Substitutions in an antibody Fv designed against UPF0102 protein SAMN05421505_105237

The target is UPF0102 protein SAMN05421505_105237 from Streptosporangiales: MAAKDVLGRDGEQVAVDYLVSNGMQILDRNWRCRYGEIDVVALDRGSLVVVEVKTRSGRTHGTAFESVTPAKVARLRALAAKWAYARRLKGGVGGRTAFDAIRVDVVALERVANTYSLRHERGVA

The starting Fv, numbered sequentially along each chain, is: VH: EVQLVQSGAEVKKPGSSVKVSCKASGGSFSFSIFSWVRQAPGQGLEWMGGIMPIVGEENYAQKFQGRVTITADESTSTAYMELSSLRSEDTAVYYCARLNIQLPLSNRPSWGQGTLVTVSS VL: NFMLTQPHSVSESPGKTVTISCTRSSGSIGQHSVYWYQQRPGSAPTTVIYRDDNRPSGVPDRFSGSIDSSSNSASLTISGLKTEDEADYYCQSFANFDDFVVFGGGTKLTVL

A model of the two together, with the target as the first chain:
Amino acid sequence: MAAKDVLGRDGEQVAVDYLVSNGMQILDRNWRCRYGEIDVVALDRGSLVVVEVKTRSGRTHGTAFESVTPAKVARLRALAAKWAYARRLKGGVGGRTAFDAIRVDVVALERVANTYSLRHERGVA
Amino acid sequence: EVQLVQSGAEVKKPGSSVKVSCKASGGSFSFSIFSWVRQAPGQGLEWMGGIMPIVGEENYAQKFQGRVTITADESTSTAYMELSSLRSEDTAVYYCARLNIQLPLSNRPSWGQGTLVTVSS
Amino acid sequence: NFMLTQPHSVSESPGKTVTISCTRSSGSIGQHSVYWYQQRPGSAPTTVIYRDDNRPSGVPDRFSGSIDSSSNSASLTISGLKTEDEADYYCQSFANFDDFVVFGGGTKLTVL
């Protein structure tokens, strides 16, 4: 049935599909360096966007998505700059992409039955 | 990336320190990588270290670790390199170089004019 | 750490072609970008090739860069040599997740 097909979908893929449907271009996924990792790198109207994807199965009582701390935001911005530097040095799709700002977004996914409830926070502080 | 203008030539005594400035005009200062490269008379280019101002992260060549400090001041769009415990073999032209990470068309380093530092007793 | 080895000098006649090699002592040349710089006496270096084989705007198309994985080397080729090409040429590459920069020893090109 259709429910089984929905159960097979990766939460990160759901986030990516959402971002693309909202006009964002995906530049990279699951990028790592010695300082950490980035779930999704995207371009949104001239901004280089680092997207943190958070996924939970079910939500009952007292459990909410953690806010992204100022320290985490700063670290994600640094990782974005390092990603851009690496792509400038090595070329590829992201190496030819201009941007004028770096932004950090969060896509929070909560698994509800056979689907996801999705919240997109643009430019978290 | 339009221009990098470095501070003027300096004459220093052994054991002292020198701080060379590199003022960037044009482009985004924050989204740049600044490198410091020196060249002793008749010698090749030698990388000393660099900084990415948006991150505030410095990397130094092993040879200079402990003697060099590289900093950036976003308010003045100026990068600095300070070399301490100067010796006569530190006599060289010191260059800054810049790579802008925002623009693919600016994906080449540009170079400052160089700063001659002479260390003599 | 690694070294980039260049010939100390090369020479060739106007109109001919010269190739300057840049051999990496350890690690793969193909895993890190190679840059080439031209430096005339008394002047700051200028970039003639970035990311292996790209020419900046304003650099003549007779300058080209290439990578040879089998010899673990990069090459700068200058065709149609002109007397103004006489300069020192340096290659540059990277180590340690591209955090560290290494220059080749430099090559003096003489155009006779």
């Amino acid at each position: 049935m259709a429910a089984k097909d929905v159960l097979g979908r990766d939460g990160e893929q759901v986030a990516v599909d959402y971002l693309v449907s909202n006009g964002m271009q995906i530049l990279d996924r699951n990028w790592r360096c010695r300082y950490g990792e980035i779930d999704v790198v995207a371009l949104d109207r001239g901004s280089l966007v680092v997207v943190e994807v958070k996924t939970r199965s079910g939500r009952t009582h007292g459990t909410a998505f953690e806010s992204v701390t100022p320290a985490k935001v700063a670290r994600l911005r640094a990782l974005a700059a390092k990603w851009a530097y690496a792509r400038r040095l090595k070329g590829g799709v992201g190496g030819r992409t201009a941007f004028d700002a770096i932004r950090v977004d969060v896509v929070a996914l909560e698994r509800v039955a056979n689907t996801y409830s999705l919240r997109h926070e643009r430019g978290v502080a | 990336e339009v221009q990098l203008v470095q501070s003027g030539a300096e004459v220093k005594k052994p054991g002292s320190s020198v701080k060379v400035s590199c003022k960037a005009s044009g482009g985004s200062f924050s989204f740049s990588i600044f490198s410091w490269v020196r060249q002793a008379p008749g010698q090749g280019l030698e990388w000393m270290g660099g900084i990415m101002p948006i991150v505030g992260e410095e990397n130094y060549a092993q040879k200079f670790q402990g003697r060099v400090t590289i900093t950036a001041d976003e308010s003045t769009s100026t990068a600095y390199m300070e070399l301490s415990s100067l010796r006569s073999e530190d006599t060289a032209v010191y260059y800054c170089a810049r790579l802008n990470i925002q623009l693919p068309l600016s994906n080449r380093p540009s170079w400052g004019q160089g700063t001659l530092v002479t260390v003599s007793s | 750490n690694f070294m980039l080895t260049q010939p100390h000098s090369v020479s060739e006649s106007p109109g001919k072609t010269v190739t300057i090699s840049c051999t990496r002592s350890s690690g793969s040349i193909g895993q890190h970008s190679v840059y080439w710089y031209q430096q005339r006496p008394g002047s700051a270096p200028t970039t003639v090739i970035y990311r292996d084989d790209n020419r900046p705007s304003g650099v003549p198309d007779r300058f080209s860069g290439s990578i040879d994985s089998s010899s673990n080397s990069a090459s700068l080729t200058i065709s149609g040599l002109k007397t103004e090409d006489e300069a020192d040429y340096y290659c540059q590459s990277f180590a340690n997740f591209d955090d560290f920069v290494v220059f080749g020893g430099g090559t003096k090109l003489t155009v006779l």

All structures and binding changes described here are computational predictions, not experimental observations.

Round 1 tests heavy P104->T + light D99->E, and predicted binding is essentially unchanged. The proline rests against target R96, T97 and A98, whereas threonine finds no lasting partner. The longer glutamate keeps the salt bridge to target R34 and adds a hydrogen bond to target Y35. Loss and gain may cancel, and the starting Fv remains the working design.

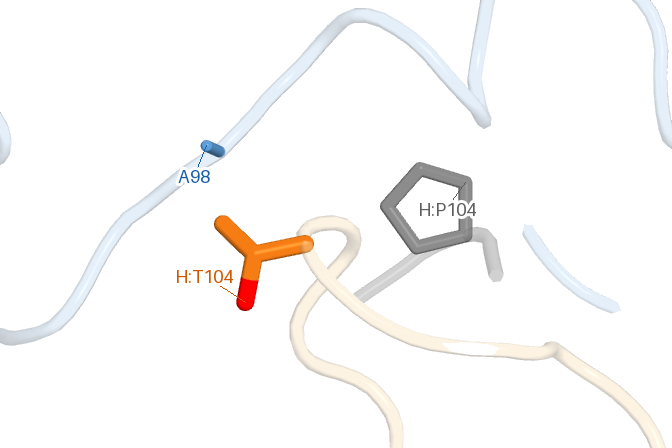
Heavy P104->T near target A98, with the old binder laid onto the new pose, the old side chain gray, the new one orange and the target blue. In every panel, a dashed line is a polar contact in that particular model; the text goes by what most predictions agree on, which may be fewer bonds.

In round 2, heavy V55->F + heavy Q102->W + heavy N107->Y is predicted to be damaging. In the working design, heavy V55 touches target A78, heavy Q102 hydrogen-bonds to target R88, F99 and D100, and heavy N107 bonds to the target R88 backbone. The aromatic rings may crowd these sites and disrupt the polar contacts, but the variant cannot be placed reliably enough to tell.

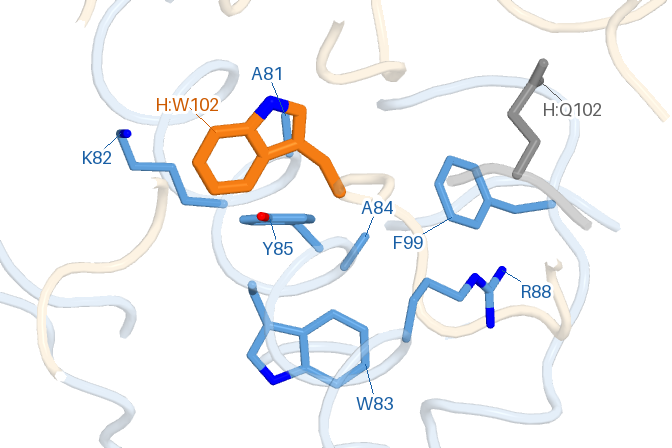
Heavy Q102->W laid onto the earlier pose, among target A81, Y85, R88 and F99.

Round 3 introduces heavy I33->V + heavy I101->V + light S33->A, and predicted binding is stronger. Each side chain shrinks but keeps its partners. Heavy V33 still meets target Y85, heavy V101 lies against target A81, A84, Y85 and now R88, and light A33 holds target L89 through packing and a bond between backbones.

The Fv shifts, bringing heavy F31, M52 and I54 against target A81, K82 and A78, respectively, while heavy Q102 loses its main-chain hydrogen bonds. Trimming plausibly lets the loops settle better on the target helix, though no single substitution can be credited. This variant becomes the working design.

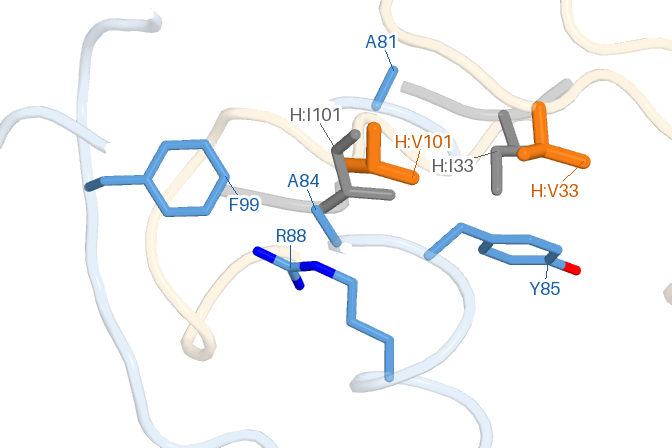
Heavy I101->V + heavy I33->V with target A81, A84, Y85, R88 and F99.

Round 4, light F94->Y, is predicted to be tolerated, with no clear change in binding. Either ring sits against target L89, and the added hydroxyl gains no hydrogen bond to the target. Elsewhere, light R51 loses touch with target G95. The substitution is not retained.

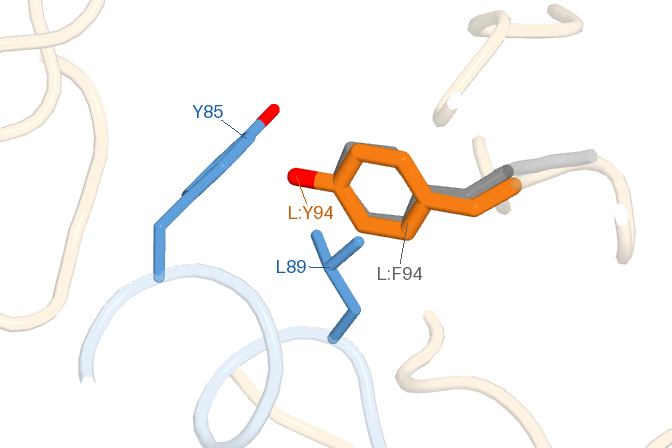
Light F94->Y beside target Y85 and L89.

With heavy E57->Q + heavy P104->V + light D98->S in round 5, predicted binding is weaker. Both acidic residues form salt bridges with target R34 in the working design, and their neutral replacements lose them, along with the hydrogen bond from heavy E57 to target Y35. The Fv adopts a different pose, in which heavy V104 meets target F99 and I102 instead of A98. Lost charge pairing is a reasonable explanation, although removing proline may also loosen CDR-H3.

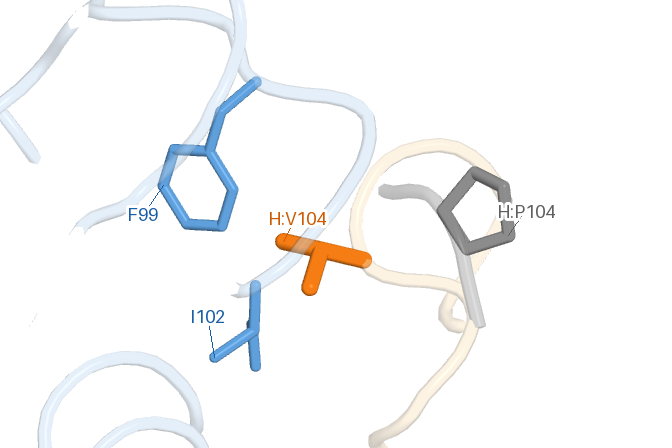
Heavy P104->V near target F99 and I102, with the old binder laid onto the new pose.

Round 6 combines heavy F31->I + heavy I54->L + light H32->M, which weakens predicted binding. Beforehand, heavy F31 spans target A81 and I102, heavy I54 leans on target R77 and A78, and light H32 only grazes target L89 to G91. The heavy substitutions remain hydrophobic, so shape may matter here, but the variant's placement is too uncertain to assign a cause.

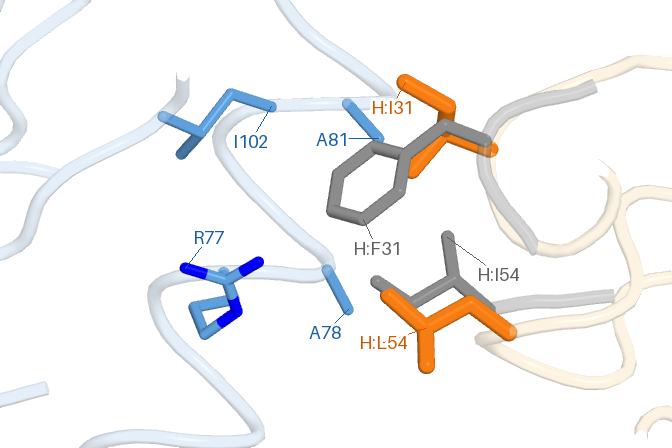
Heavy F31->I + heavy I54->L laid onto the earlier pose, with target R77, A78, A81 and I102.

In round 7, heavy I54->Y + heavy Q102->K + heavy L103->W is predicted to be severely damaging. No dependable binding geometry emerges. Lysine replaces a glutamine that lies against target F99, putting positive charge near a hydrophobic patch on an already basic surface. The large rings may also fit poorly where heavy I54 meets the target helix and heavy L103 skims target R88 and F99.

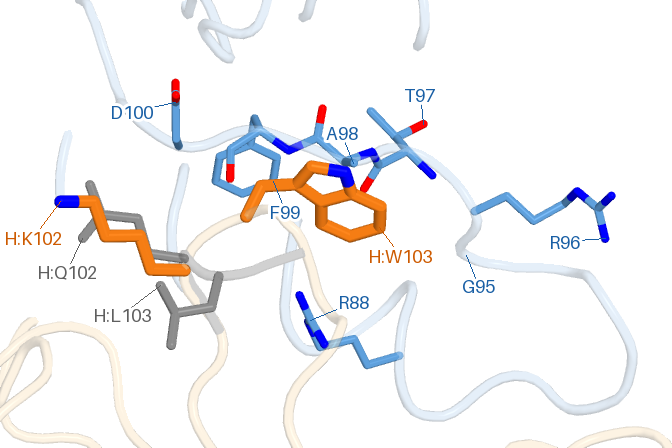
Heavy L103->W + heavy Q102->K laid onto the earlier pose, beside target R88 and G95 to D100.

Round 8 tries heavy F31->W + heavy V55->I + light A33->G, and binding is predicted to weaken. Tryptophan keeps the contacts with target A81 and I102, and isoleucine reaches target K82 as well as Y35 and A78. Glycine preserves the backbone bond to target L89 but has no methyl group to rest against it. The pose shifts, and light R51 leaves target G95. Either the missing methyl or the extra heavy-chain bulk could be responsible.

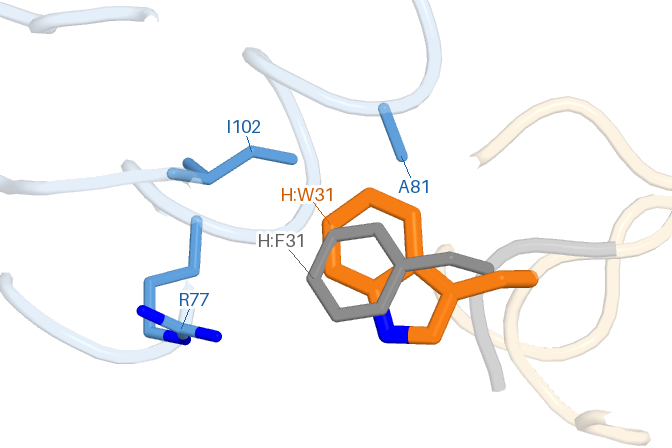
Heavy F31->W with target R77, A81 and I102.

Heavy L105->Y + light R51->W, in round 9, leaves predicted binding about level. Neither leucine nor tyrosine at heavy 105 engages the target steadily. Light R51 touches only target G95, whereas tryptophan also covers target R88 and R96 and makes a backbone hydrogen bond with the latter. Light D53 gains a salt bridge to target R96 as well. The contacts do not explain the lack of benefit, and the working design stands.

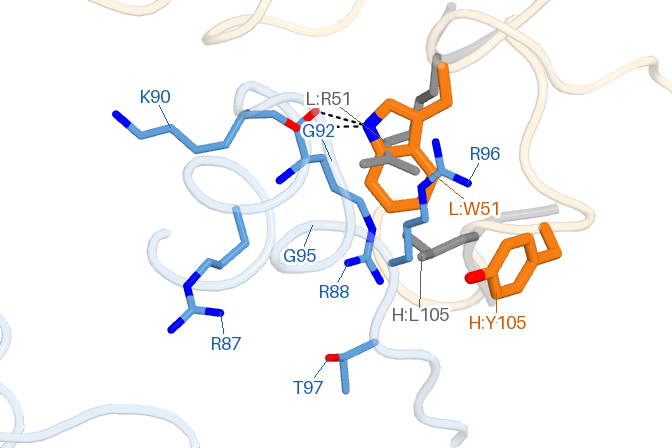
Light R51->W + heavy L105->Y near target R87, R88, G95 and R96.

Round 10 makes heavy V55->K + heavy E57->D + heavy Q102->H, and predicted binding is much weaker. The complex is too uncertain for new contacts to be read. Lysine puts a charge where valine nestles against target Y35 and A78, and the shorter aspartate may fail to reach target R34 and Y35. Histidine brings a rigid polar ring next to target F99. Any of these could contribute.

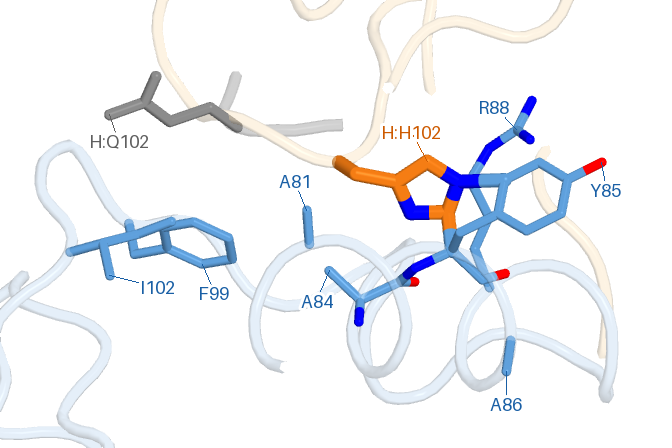
Heavy Q102->H among target A81, A84, Y85, R88, F99 and I102.

For round 11, heavy V55->A + heavy L103->Y is predicted to be damaging. Alanine offers less surface to target Y35 and A78, while tyrosine needs more room than a leucine that only brushes target R88 and F99. Both explanations are tentative, because the variant has no well-defined position on the target.

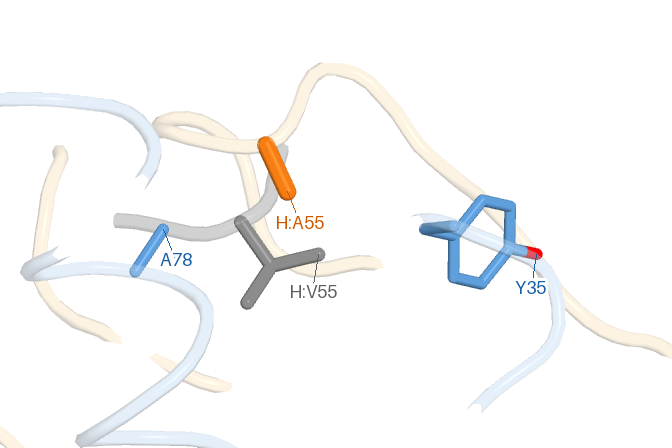
Heavy V55->A beside target Y35 and A78.

Round 12 tests heavy Q102->L alone, and it is predicted to be advantageous. Glutamine at this stage only lies against target F99. Leucine contacts both target F99 and I102 and restores the backbone pairing with target F99 lost in round 3. A moderately sized hydrophobic side chain appears to suit this nonpolar patch, enough to outweigh the loss of the heavy E57 salt bridge to target R34 and the light R51 contact with target G95. The substitution enters the working design.

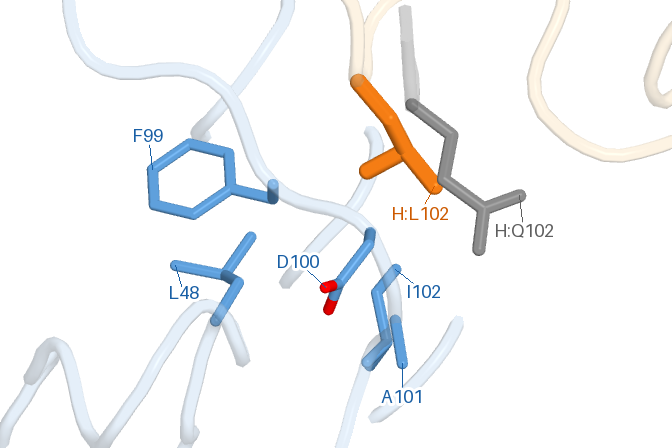
Heavy Q102->L with target L48, F99, D100, A101 and I102.

In round 13, light F94->Y + light D99->E gives stronger predicted binding. Tyrosine keeps the ring contact with target L89. Aspartate scarcely reaches target K82 and L89, but glutamate, one methylene longer, forms a salt bridge with target K82 and lies against target Y85. That reach is a plausible source of the gain, although it is not tested alone. Neither substitution brought a gain in rounds 1 and 4, and in round 1 the glutamate faced target R34, so their value seems to depend on context. Both are carried forward.

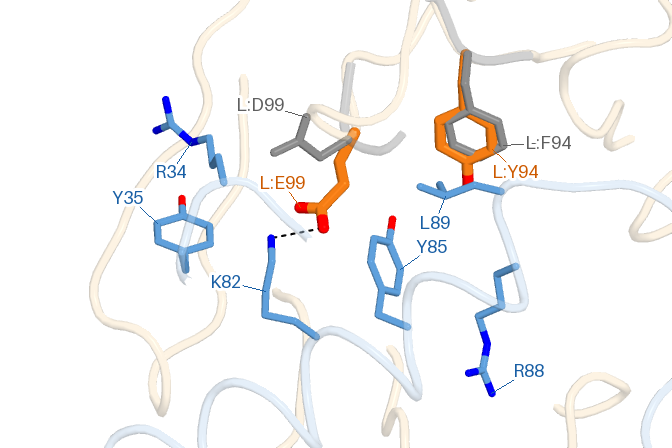
Light D99->E + light F94->Y with target R34, Y35, K82, Y85, R88 and L89.

Round 14 applies heavy F31->L + heavy N100->S + heavy L103->F, which is predicted to be roughly neutral. Heavy L31 keeps target I102 but loses A81. Heavy S100 makes a backbone hydrogen bond to target R88, which asparagine hardly touched. Heavy 103 trades its own backbone bond to target R88 for one to F99, and its new ring contacts target R88, A98 and F99. Heavy L102 meanwhile loses its backbone pairing with target F99. Contacts seem redistributed rather than improved, and the working design is unchanged.

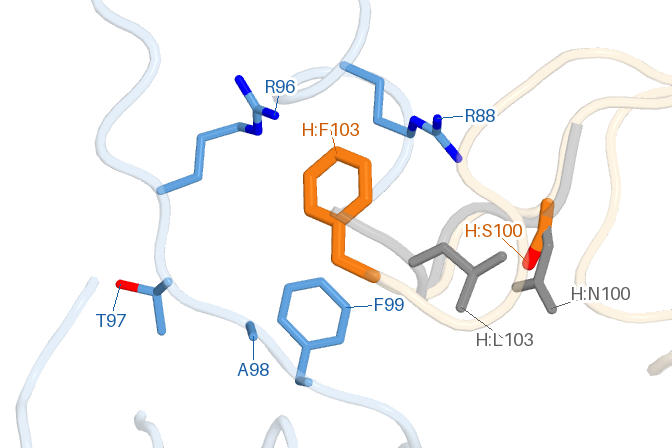
Heavy L103->F + heavy N100->S beside target R88 and R96 to F99.

Round 15 tests heavy L103->F alone, and predicted binding is weaker. The backbone bond again moves from target R88 to F99, while heavy L99, L102 and P104 lose their packing with target R88, F99 and R96, respectively. New hydrogen bonds from light R51 and D52 to the target loop apparently do not compensate. The accompanying substitutions in round 14 may have offset this cost, perhaps through the bond from heavy S100 to target R88. Leucine is kept.

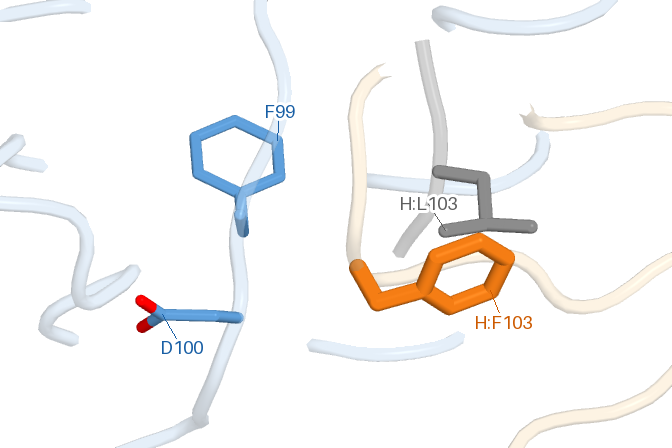
Heavy L103->F near target F99 and D100.

The best design is that of round 13, with far stronger predicted binding than the starting Fv. It carries heavy I33->V + heavy I101->V + heavy Q102->L + light S33->A + light F94->Y + light D99->E, and its sequence is: VH: EVQLVQSGAEVKKPGSSVKVSCKASGGSFSFSVFSWVRQAPGQGLEWMGGIMPIVGEENYAQKFQGRVTITADESTSTAYMELSSLRSEDTAVYYCARLNVLLPLSNRPSWGQGTLVTVSS VL: NFMLTQPHSVSESPGKTVTISCTRSSGSIGQHAVYWYQQRPGSAPTTVIYRDDNRPSGVPDRFSGSIDSSSNSASLTISGLKTEDEADYYCQSYANFDEFVVFGGGTKLTVL

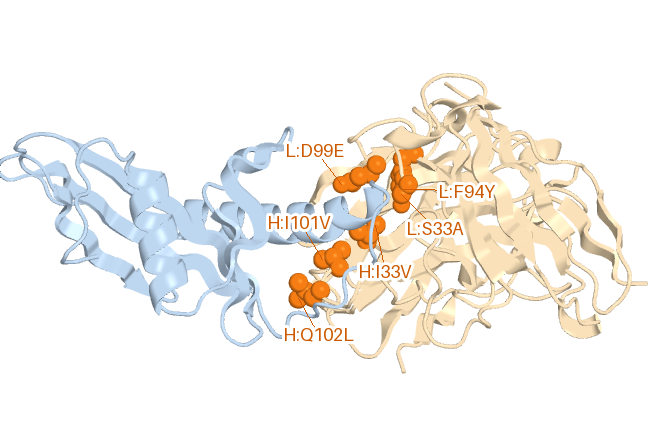
The whole final complex, with the target pale blue, the binder pale orange and side chains that differ from the start as orange spheres.

The predictions favor a compact hydrophobic surface against the target helix from A78 to L89. Heavy F31, V33, M52, I54, V55, L99 and V101 supply it, and leucine at heavy 102 extends it to target F99 and I102. The neighboring CDR-H3 backbone bonds to target R88 and F99, with leucine preferred at heavy 103. Target L89 is suited by alanine at light 33 and an aromatic ring at light 94. Around this core, glutamates at heavy 57 and light 99 pair with target R34 and K82.

The predictions disfavor phenylalanine alone at heavy 103. With less certainty, since the evidence comes from combined substitutions, they also disfavor lysine or rings at heavy 55 and 102, replacing heavy I54, neutralizing or shortening heavy E57, and trimming as far as alanine at heavy 55 or glycine at light 33. Overall, they favor modest adjustments of size, polarity and reach over added bulk.